Designing a nanobody against a Succinivibrio DUF1653 protein

A tryptophan sits in a strand of the target, a DUF1653 domain-containing protein from Succinivibrio, in a stretch that mixes hydrophobic and acidic residues. The starting nanobody is modelled with its CDR1 loop lying along this strand. All structures and binding outcomes described here are computed, not measured.

Target sequence: MNRELPKEWEVWKHFKGVDYTIICIGHHSETGEKMVVYAKTKYIQLGDDDIDISWEGEPCIKPLKMFMSEVDHVKYPDVKQKYRFEKFEMVEE

Starting nanobody: QVQLVESGGGLVQPGRSLRLSCAASGYGSGFGYMAWYRQAPGKQRELVASITMLGKIDYADSVKGRFTISRDNGKNTVYLQMNSLKPEDTAVYYCNVGAKSYWGQGTQVTVSS

Backbone model:
Amino acid sequence: MNRELPKEWEVWKHFKGVDYTIICIGHHSETGEKMVVYAKTKYIQLGDDDIDISWEGEPCIKPLKMFMSEVDHVKYPDVKQKYRFEKFEMVEE
Amino acid sequence: QVQLVESGGGLVQPGRSLRLSCAASGYGSGFGYMAWYRQAPGKQRELVASITMLGKIDYADSVKGRFTISRDNGKNTVYLQMNSLKPEDTAVYYCNVGAKSYWGQGTQVTVSS
Repeated sequence: MNRELPKEWEVWKHFKGVDYTIICIGHHSETGEKMVVYAKTKYIQLGDDDIDISWEGEPCIKPLKMFMSEVDHVKYPDVKQKYRFEKFEMVEE
Repeated sequence: QVQLVESGGGLVQPGRSLRLSCAASGYGSGFGYMAWYRQAPGKQRELVASITMLGKIDYADSVKGRFTISRDNGKNTVYLQMNSLKPEDTAVYYCNVGAKSYWGQGTQVTVSS
């Protein structure tokens, strides 16, 4: 898989429908395995048509390879999303 | 608890520059909306500049072209680069995150001969 790595503050959608904000990518201090740190996205209403993002709650940590891996469609045959997490594309103003 | 620490204020001559910083910290939170306000003696607090995670930037008319807001998401820090400072820019500058939710203690900027 040659998808771009997650970057800080990107929003990625988990295949079960929850949006997560990337906090950082690091590595396990003893094994060197790359790890993604992320938390549930909170959407903030700024005005009538203005929305921004924040995150809150205890961060989740997952190995990068697992974060970037495909959905097990044998276990989840009704899921249309190919990858366990997919980047949510935003249109800039 | 969210903590905001402003720095970078001071006394400078007209025409000089200052760079303000505001680092946001707090267990279990990150903020997309960040802003700078200022309050001069005898005046109401006014928006100077704001920036969102989605890329929207706004400036007060009185600072357009002279001030630049920016952010470093890895440090949860917002900056205000203030160029071509005028005596009218003299004020206490306050950091705001979370759309009015959290405010810093303020940092004094004084522009005078």

Numbering runs sequentially along each chain, without an antibody scheme, and that tryptophan is the target's W55. Mutations are always in the nanobody. Each mutant is built on and compared with the current lead, initially the starting design.

What does G28I/Y33A do? In CDR1, G28 makes a backbone-to-backbone hydrogen bond with target G57, while Y33 rests against target L46 and bonds through its backbone to target D52. The pair is expected to hurt binding. The mutant cannot be placed confidently on the target, so its contacts are unknown. Losing the aromatic ring may matter, but the two effects cannot be separated here.

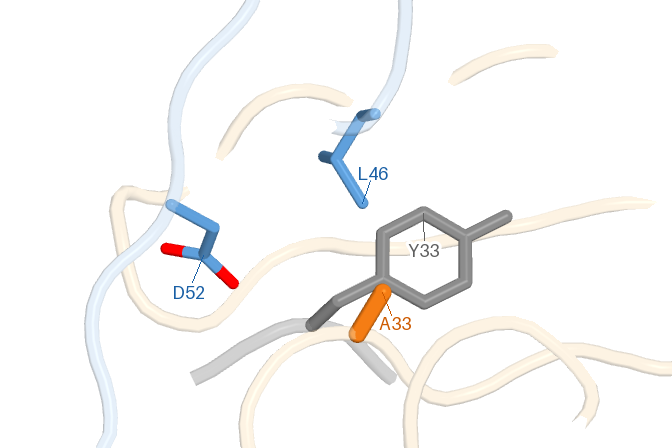
Y33A is shown near target L46 and D52, with the old side chain gray, the new one orange and target residues blue. Dashes in these pictures mark polar contacts in a single prediction; only those that persist from model to model count as bonds in the text.

How about G30P/G32Q, at glycines whose backbones pair with those of target W55 and I53, respectively? This is expected to weaken binding, and no reliable complex emerges. Proline lacks a backbone NH and glutamine needs more room than glycine, so either could disturb the pairing.

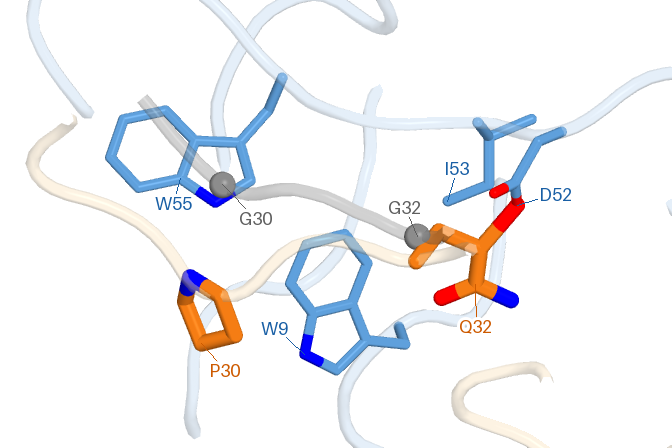
G30P and G32Q are shown with target W9, D52, I53 and W55.

What if G32L alone replaces the glycine paired with target I53? It is expected to hurt, leaving the nanobody's position uncertain. A side chain here may crowd the strand or disfavor a backbone shape that glycine adopts easily.

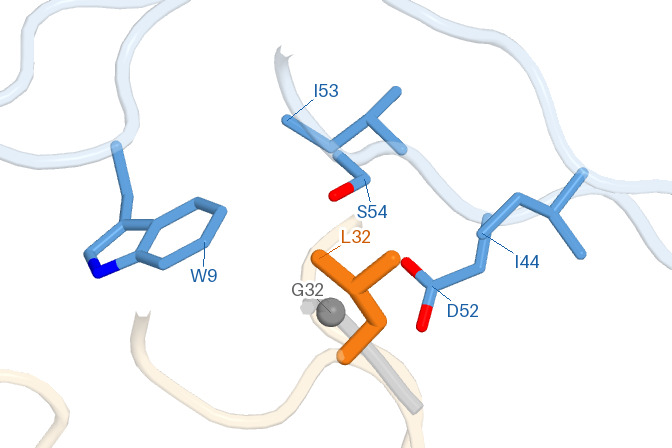
G32L is shown among target W9, I44, D52, I53 and S54.

What happens with T52K in CDR2, where the threonine lies against target D52? It is expected to help greatly, and this mutant becomes the current lead. The lysine keeps that contact, reaches target L46 and forms a salt bridge with target D50. Nanobody K56 gives up its own packing and salt bridge with D50, while nanobody Y33 and L54 gain contacts with target D52 and I53, respectively. Lysine probably suits this spot because its hydrocarbon stem can cover a leucine while its charged tip meets an acid.

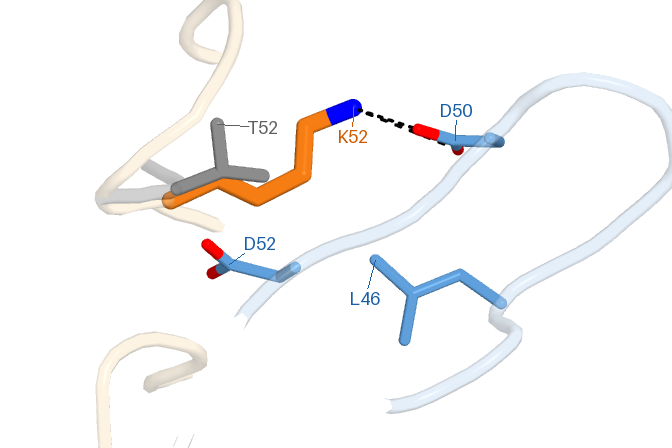
T52K is shown beside target L46, D50 and D52.

With K52 in place, how does S29D/Y102E fare? S29 only grazes target W55 and E56, and Y102 in CDR3 has no lasting contact with the target. The pair is expected to hurt badly, and it yields no dependable binding geometry. Added negative charge may be repelled by this acidic region, or Y102 may support the nanobody's own structure.

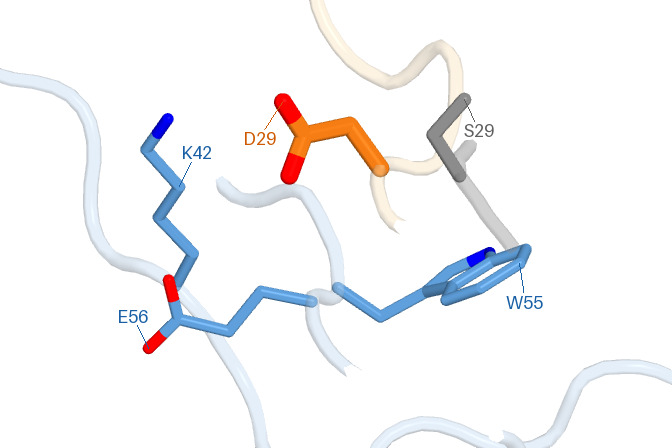
S29D is shown with target K42, W55 and E56.

What follows from G30W/F31Y? G30 pairs with the backbone of target W55, and F31 brushes target W9, I53 and S54. A large loss of binding is expected, with no trustworthy model of the complex. Tryptophan may be too bulky where the backbones meet, although the new hydroxyl at position 31 could also contribute.

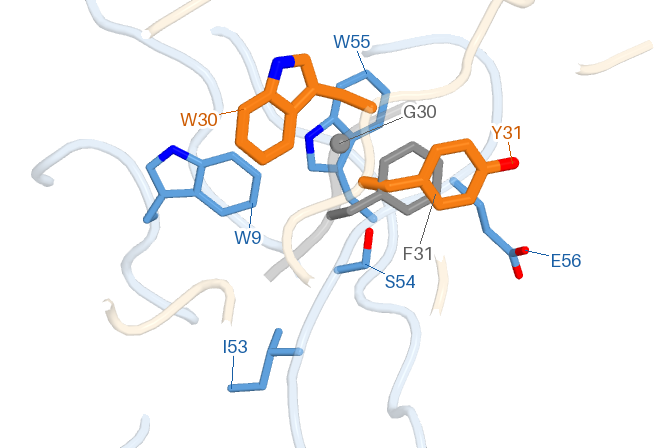
G30W and F31Y are shown with target W9 and the stretch from I53 to E56.

And Y33G, at a tyrosine that now touches both target L46 and D52 and bonds to the latter through its backbone? It is expected to hurt severely, and the mutant finds no convincing placement. Glycine could still offer the backbone bond, so the likelier costs are lost ring packing and a floppier loop. That reading also fits the earlier mutant containing Y33A.

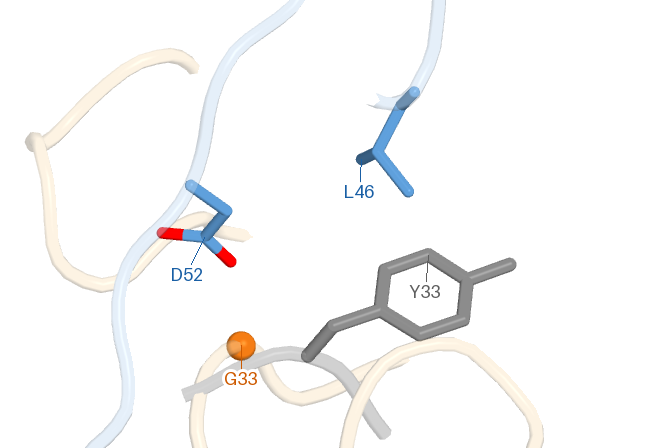
Y33G is shown next to target L46 and D52.

What about F31V/Y102R? F31 has only light contact with target W9, I53 and S54, and Y102 has no steady partner on the target. Binding is expected to suffer greatly, and the bound arrangement is unresolved. The sparse contacts of the old residues do not explain so large an effect.

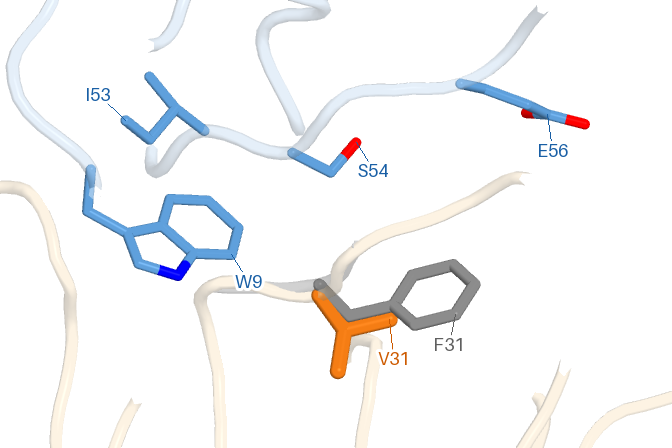
F31V is shown with target W9, I53, S54 and E56.

How does F31L behave on its own, putting leucine in place of the ring that skims target W9, I53 and S54? It is expected to hurt a great deal, with no credible docking. Position 31 thus matters even when Y102 is untouched. Phenylalanine may brace CDR1 from within, in a way that leucine, and perhaps valine and tyrosine, cannot copy.

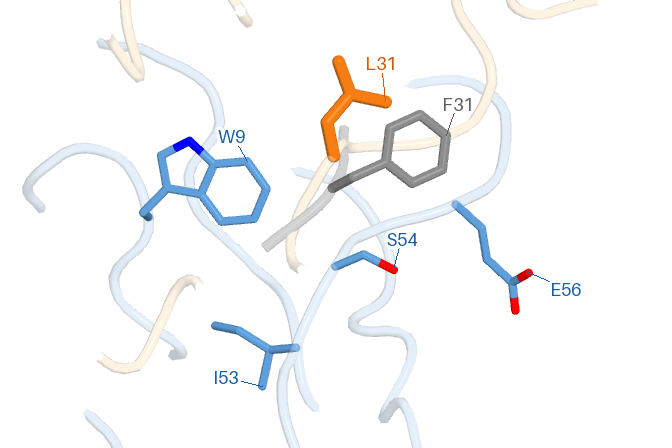
F31L is shown near target W9, I53, S54 and E56.

What does G32L do in the presence of K52, with the glycine still paired to target I53? It is expected to hurt heavily, and again the complex cannot be modelled with confidence. Leucine fares poorly in both backgrounds, which suggests a local need for glycine's small size or backbone freedom.

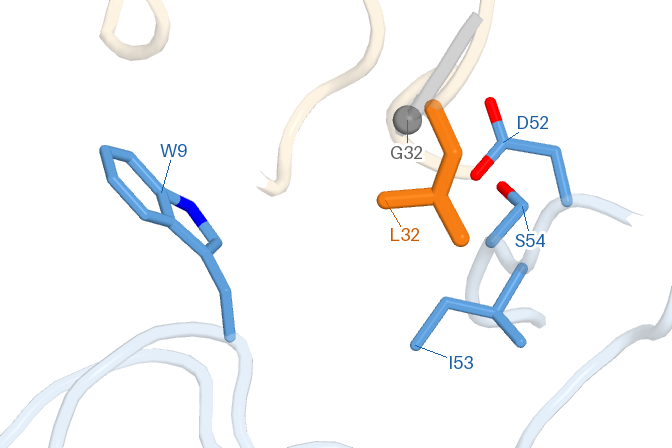
G32L is shown with target W9, D52, I53 and S54.

What comes of G28N, at the glycine bonded to the backbone of target G57? It is expected to make little difference, so the current lead keeps G28. Asparagine preserves the bond and adds packing against target G57 and E58. There is evidently room for a side chain, but extra contact need not improve predicted binding.

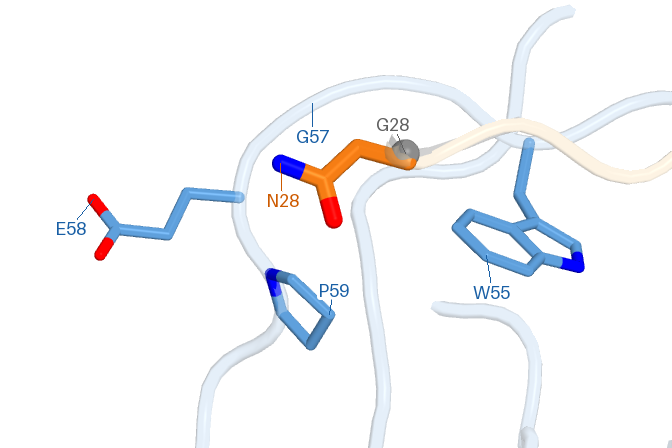
G28N is shown alongside target W55, G57, E58 and P59.

How does CDR3 respond to A99W/S101E? A99 scarcely reaches target I44 and L46, and S101 makes no consistent target contact. The pair is expected to help, and both mutations join T52K in the current lead. W99 lies against I44 and L46 and hydrogen-bonds to the backbone of target Q45, while E101 just reaches target K42. Covering a hydrophobic patch with a broad ring is a plausible benefit, as is bringing an acid near a lysine, but neither mutation is tested alone.

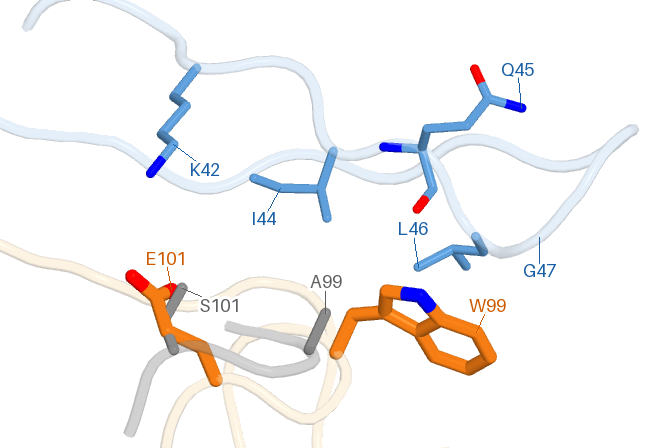
A99W and S101E are shown with target K42, I44, Q45, L46 and G47.

What is the effect of G30R, at the glycine paired with target W55? It is expected to hurt sharply, and no clear binding mode remains. Although the target has acidic residues nearby, any attraction probably cannot make up for disturbing the close approach of the backbones.

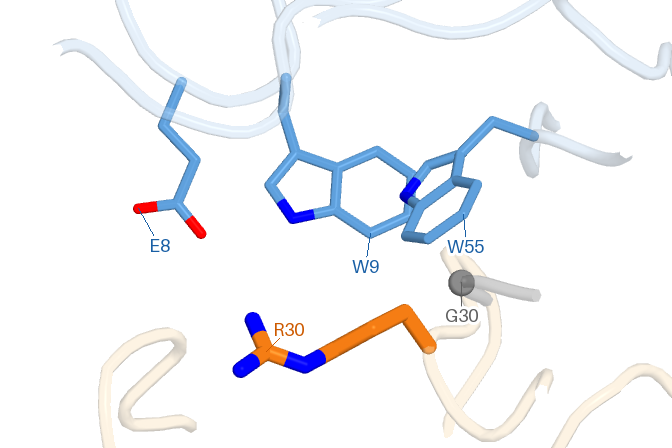
G30R is shown near target E8, W9 and W55.

What if G28P puts proline at the position that bonds to target G57? This is expected to help, and it is carried into the current lead. The backbone bond survives, as proline can still accept one through its carbonyl, and P28 settles against target W55 and G57. Nanobody Y27 gains contact with target E56 and G57, and nanobody S29 with E56. Proline may hold the loop in a favorable shape while adding nonpolar contact, which asparagine would do less well. Isoleucine, tried here only alongside Y33A, cannot be judged separately.

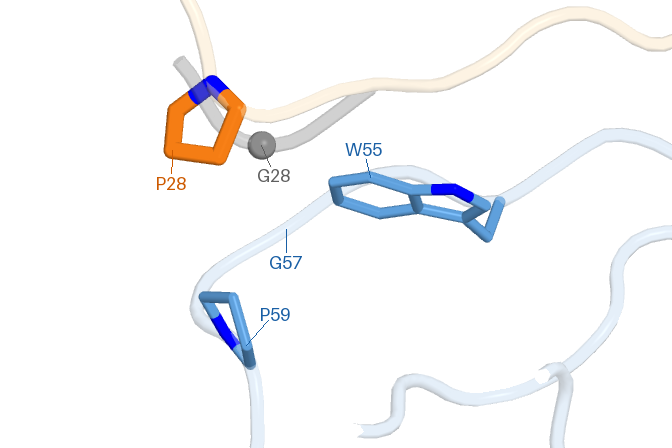
G28P is shown beside target W55, G57 and P59.

With P28 in the loop, how does G30R fare at the glycine that still bonds to target W55? It is again expected to hurt greatly, with no well-defined complex. The nearby proline apparently does nothing to make room for arginine.

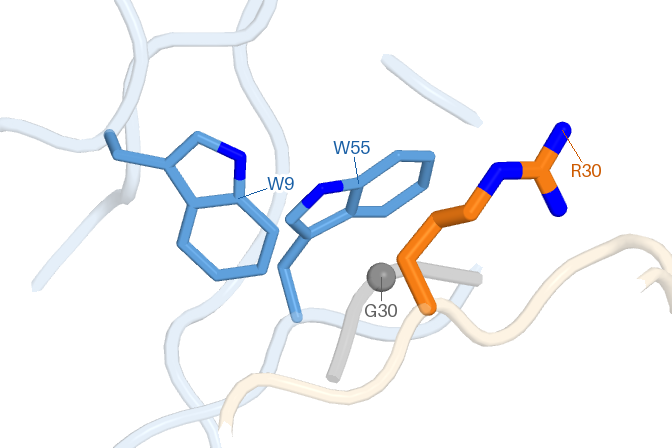
G30R is shown with target W9 and W55.

What does L54Y bring to CDR2, where the leucine touches target D52 and I53 and bonds to D52 through its backbone? Binding is expected to stay about the same, and the current lead retains L54. Tyrosine keeps the backbone bond and the I53 contact, reaches target M90 and hydrogen-bonds to the backbone of target W9. However, it no longer packs against D52, and nanobody M53 loses its contact with target I53. The gains and losses may simply cancel.

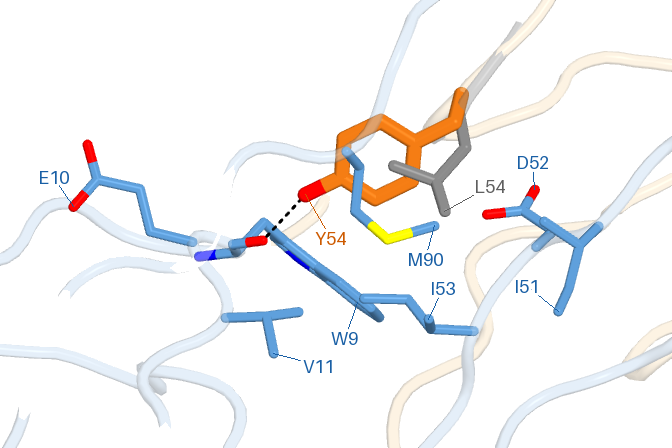
L54Y is shown among target residues including W9, D52, I53 and M90.

And G30A, which adds a methyl group to the glycine paired with target W55? It is expected to hurt severely, and the model offers no reliable fit. Since even alanine is disfavored, the trouble at this position probably goes beyond large size or charge. The loop may need glycine's backbone angles, or there may be no room for any side chain.

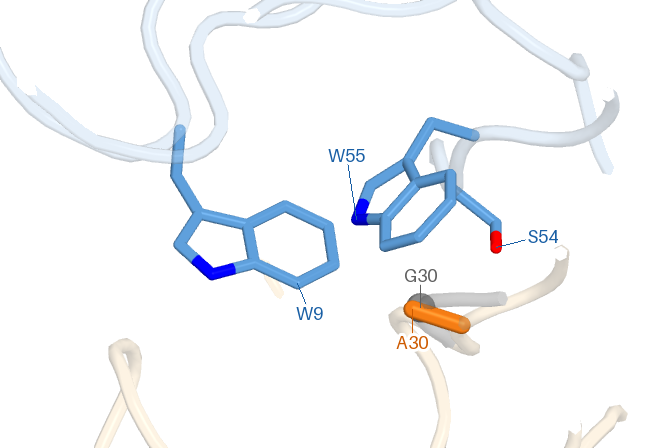
G30A is shown with target W9, S54 and W55.

The best design overall is G28P/T52K/A99W/S101E. It is expected to bind far better than the starting nanobody, though its interface is predicted with only moderate confidence.

Final sequence: QVQLVESGGGLVQPGRSLRLSCAASGYPSGFGYMAWYRQAPGKQRELVASIKMLGKIDYADSVKGRFTISRDNGKNTVYLQMNSLKPEDTAVYYCNVGWKEYWGQGTQVTVSS

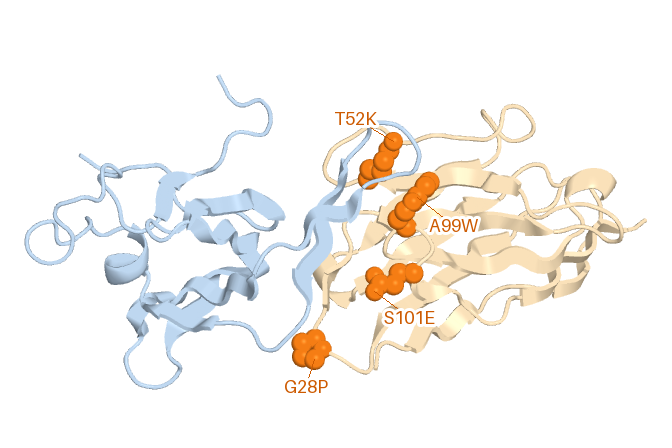
The whole final complex is shown with the target pale blue, the nanobody pale orange and the side chains that differ from the start as orange spheres.

What, then, does this target want from a binder? The predictions favor a CDR1 that pairs backbone to backbone with it, joining nanobody positions 28, 30 and 32 to target G57, W55 and I53. Proline is the best residue tried at 28, while 30 and 32 are best left as glycine. F31 is worth keeping despite its slight contact, as is the ring of Y33 against target L46.

Around that pairing, the predictions favor a long, positive side chain at nanobody position 52, where lysine spans target L46, D52 and D50. Nanobody M53 and L54 direct backbone bonds to target D52 and hydrophobic side chains toward target I53, with tyrosine tolerated at 54. Nanobody M53 and framework N73 also lie against target W9. In CDR3, the favored combination is a large aromatic at 99, over target I44 and L46, with an acid at 101. In the final model E101 forms a salt bridge with target K42, although it also sits near the like charge of target E56.

The predictions argue against adding side chains at nanobody positions 30 and 32, trimming the rings at 31 and 33, or introducing acids at 29 and 102 together. They favor preserving the shape of the paired loop and adding well-matched side chains around it.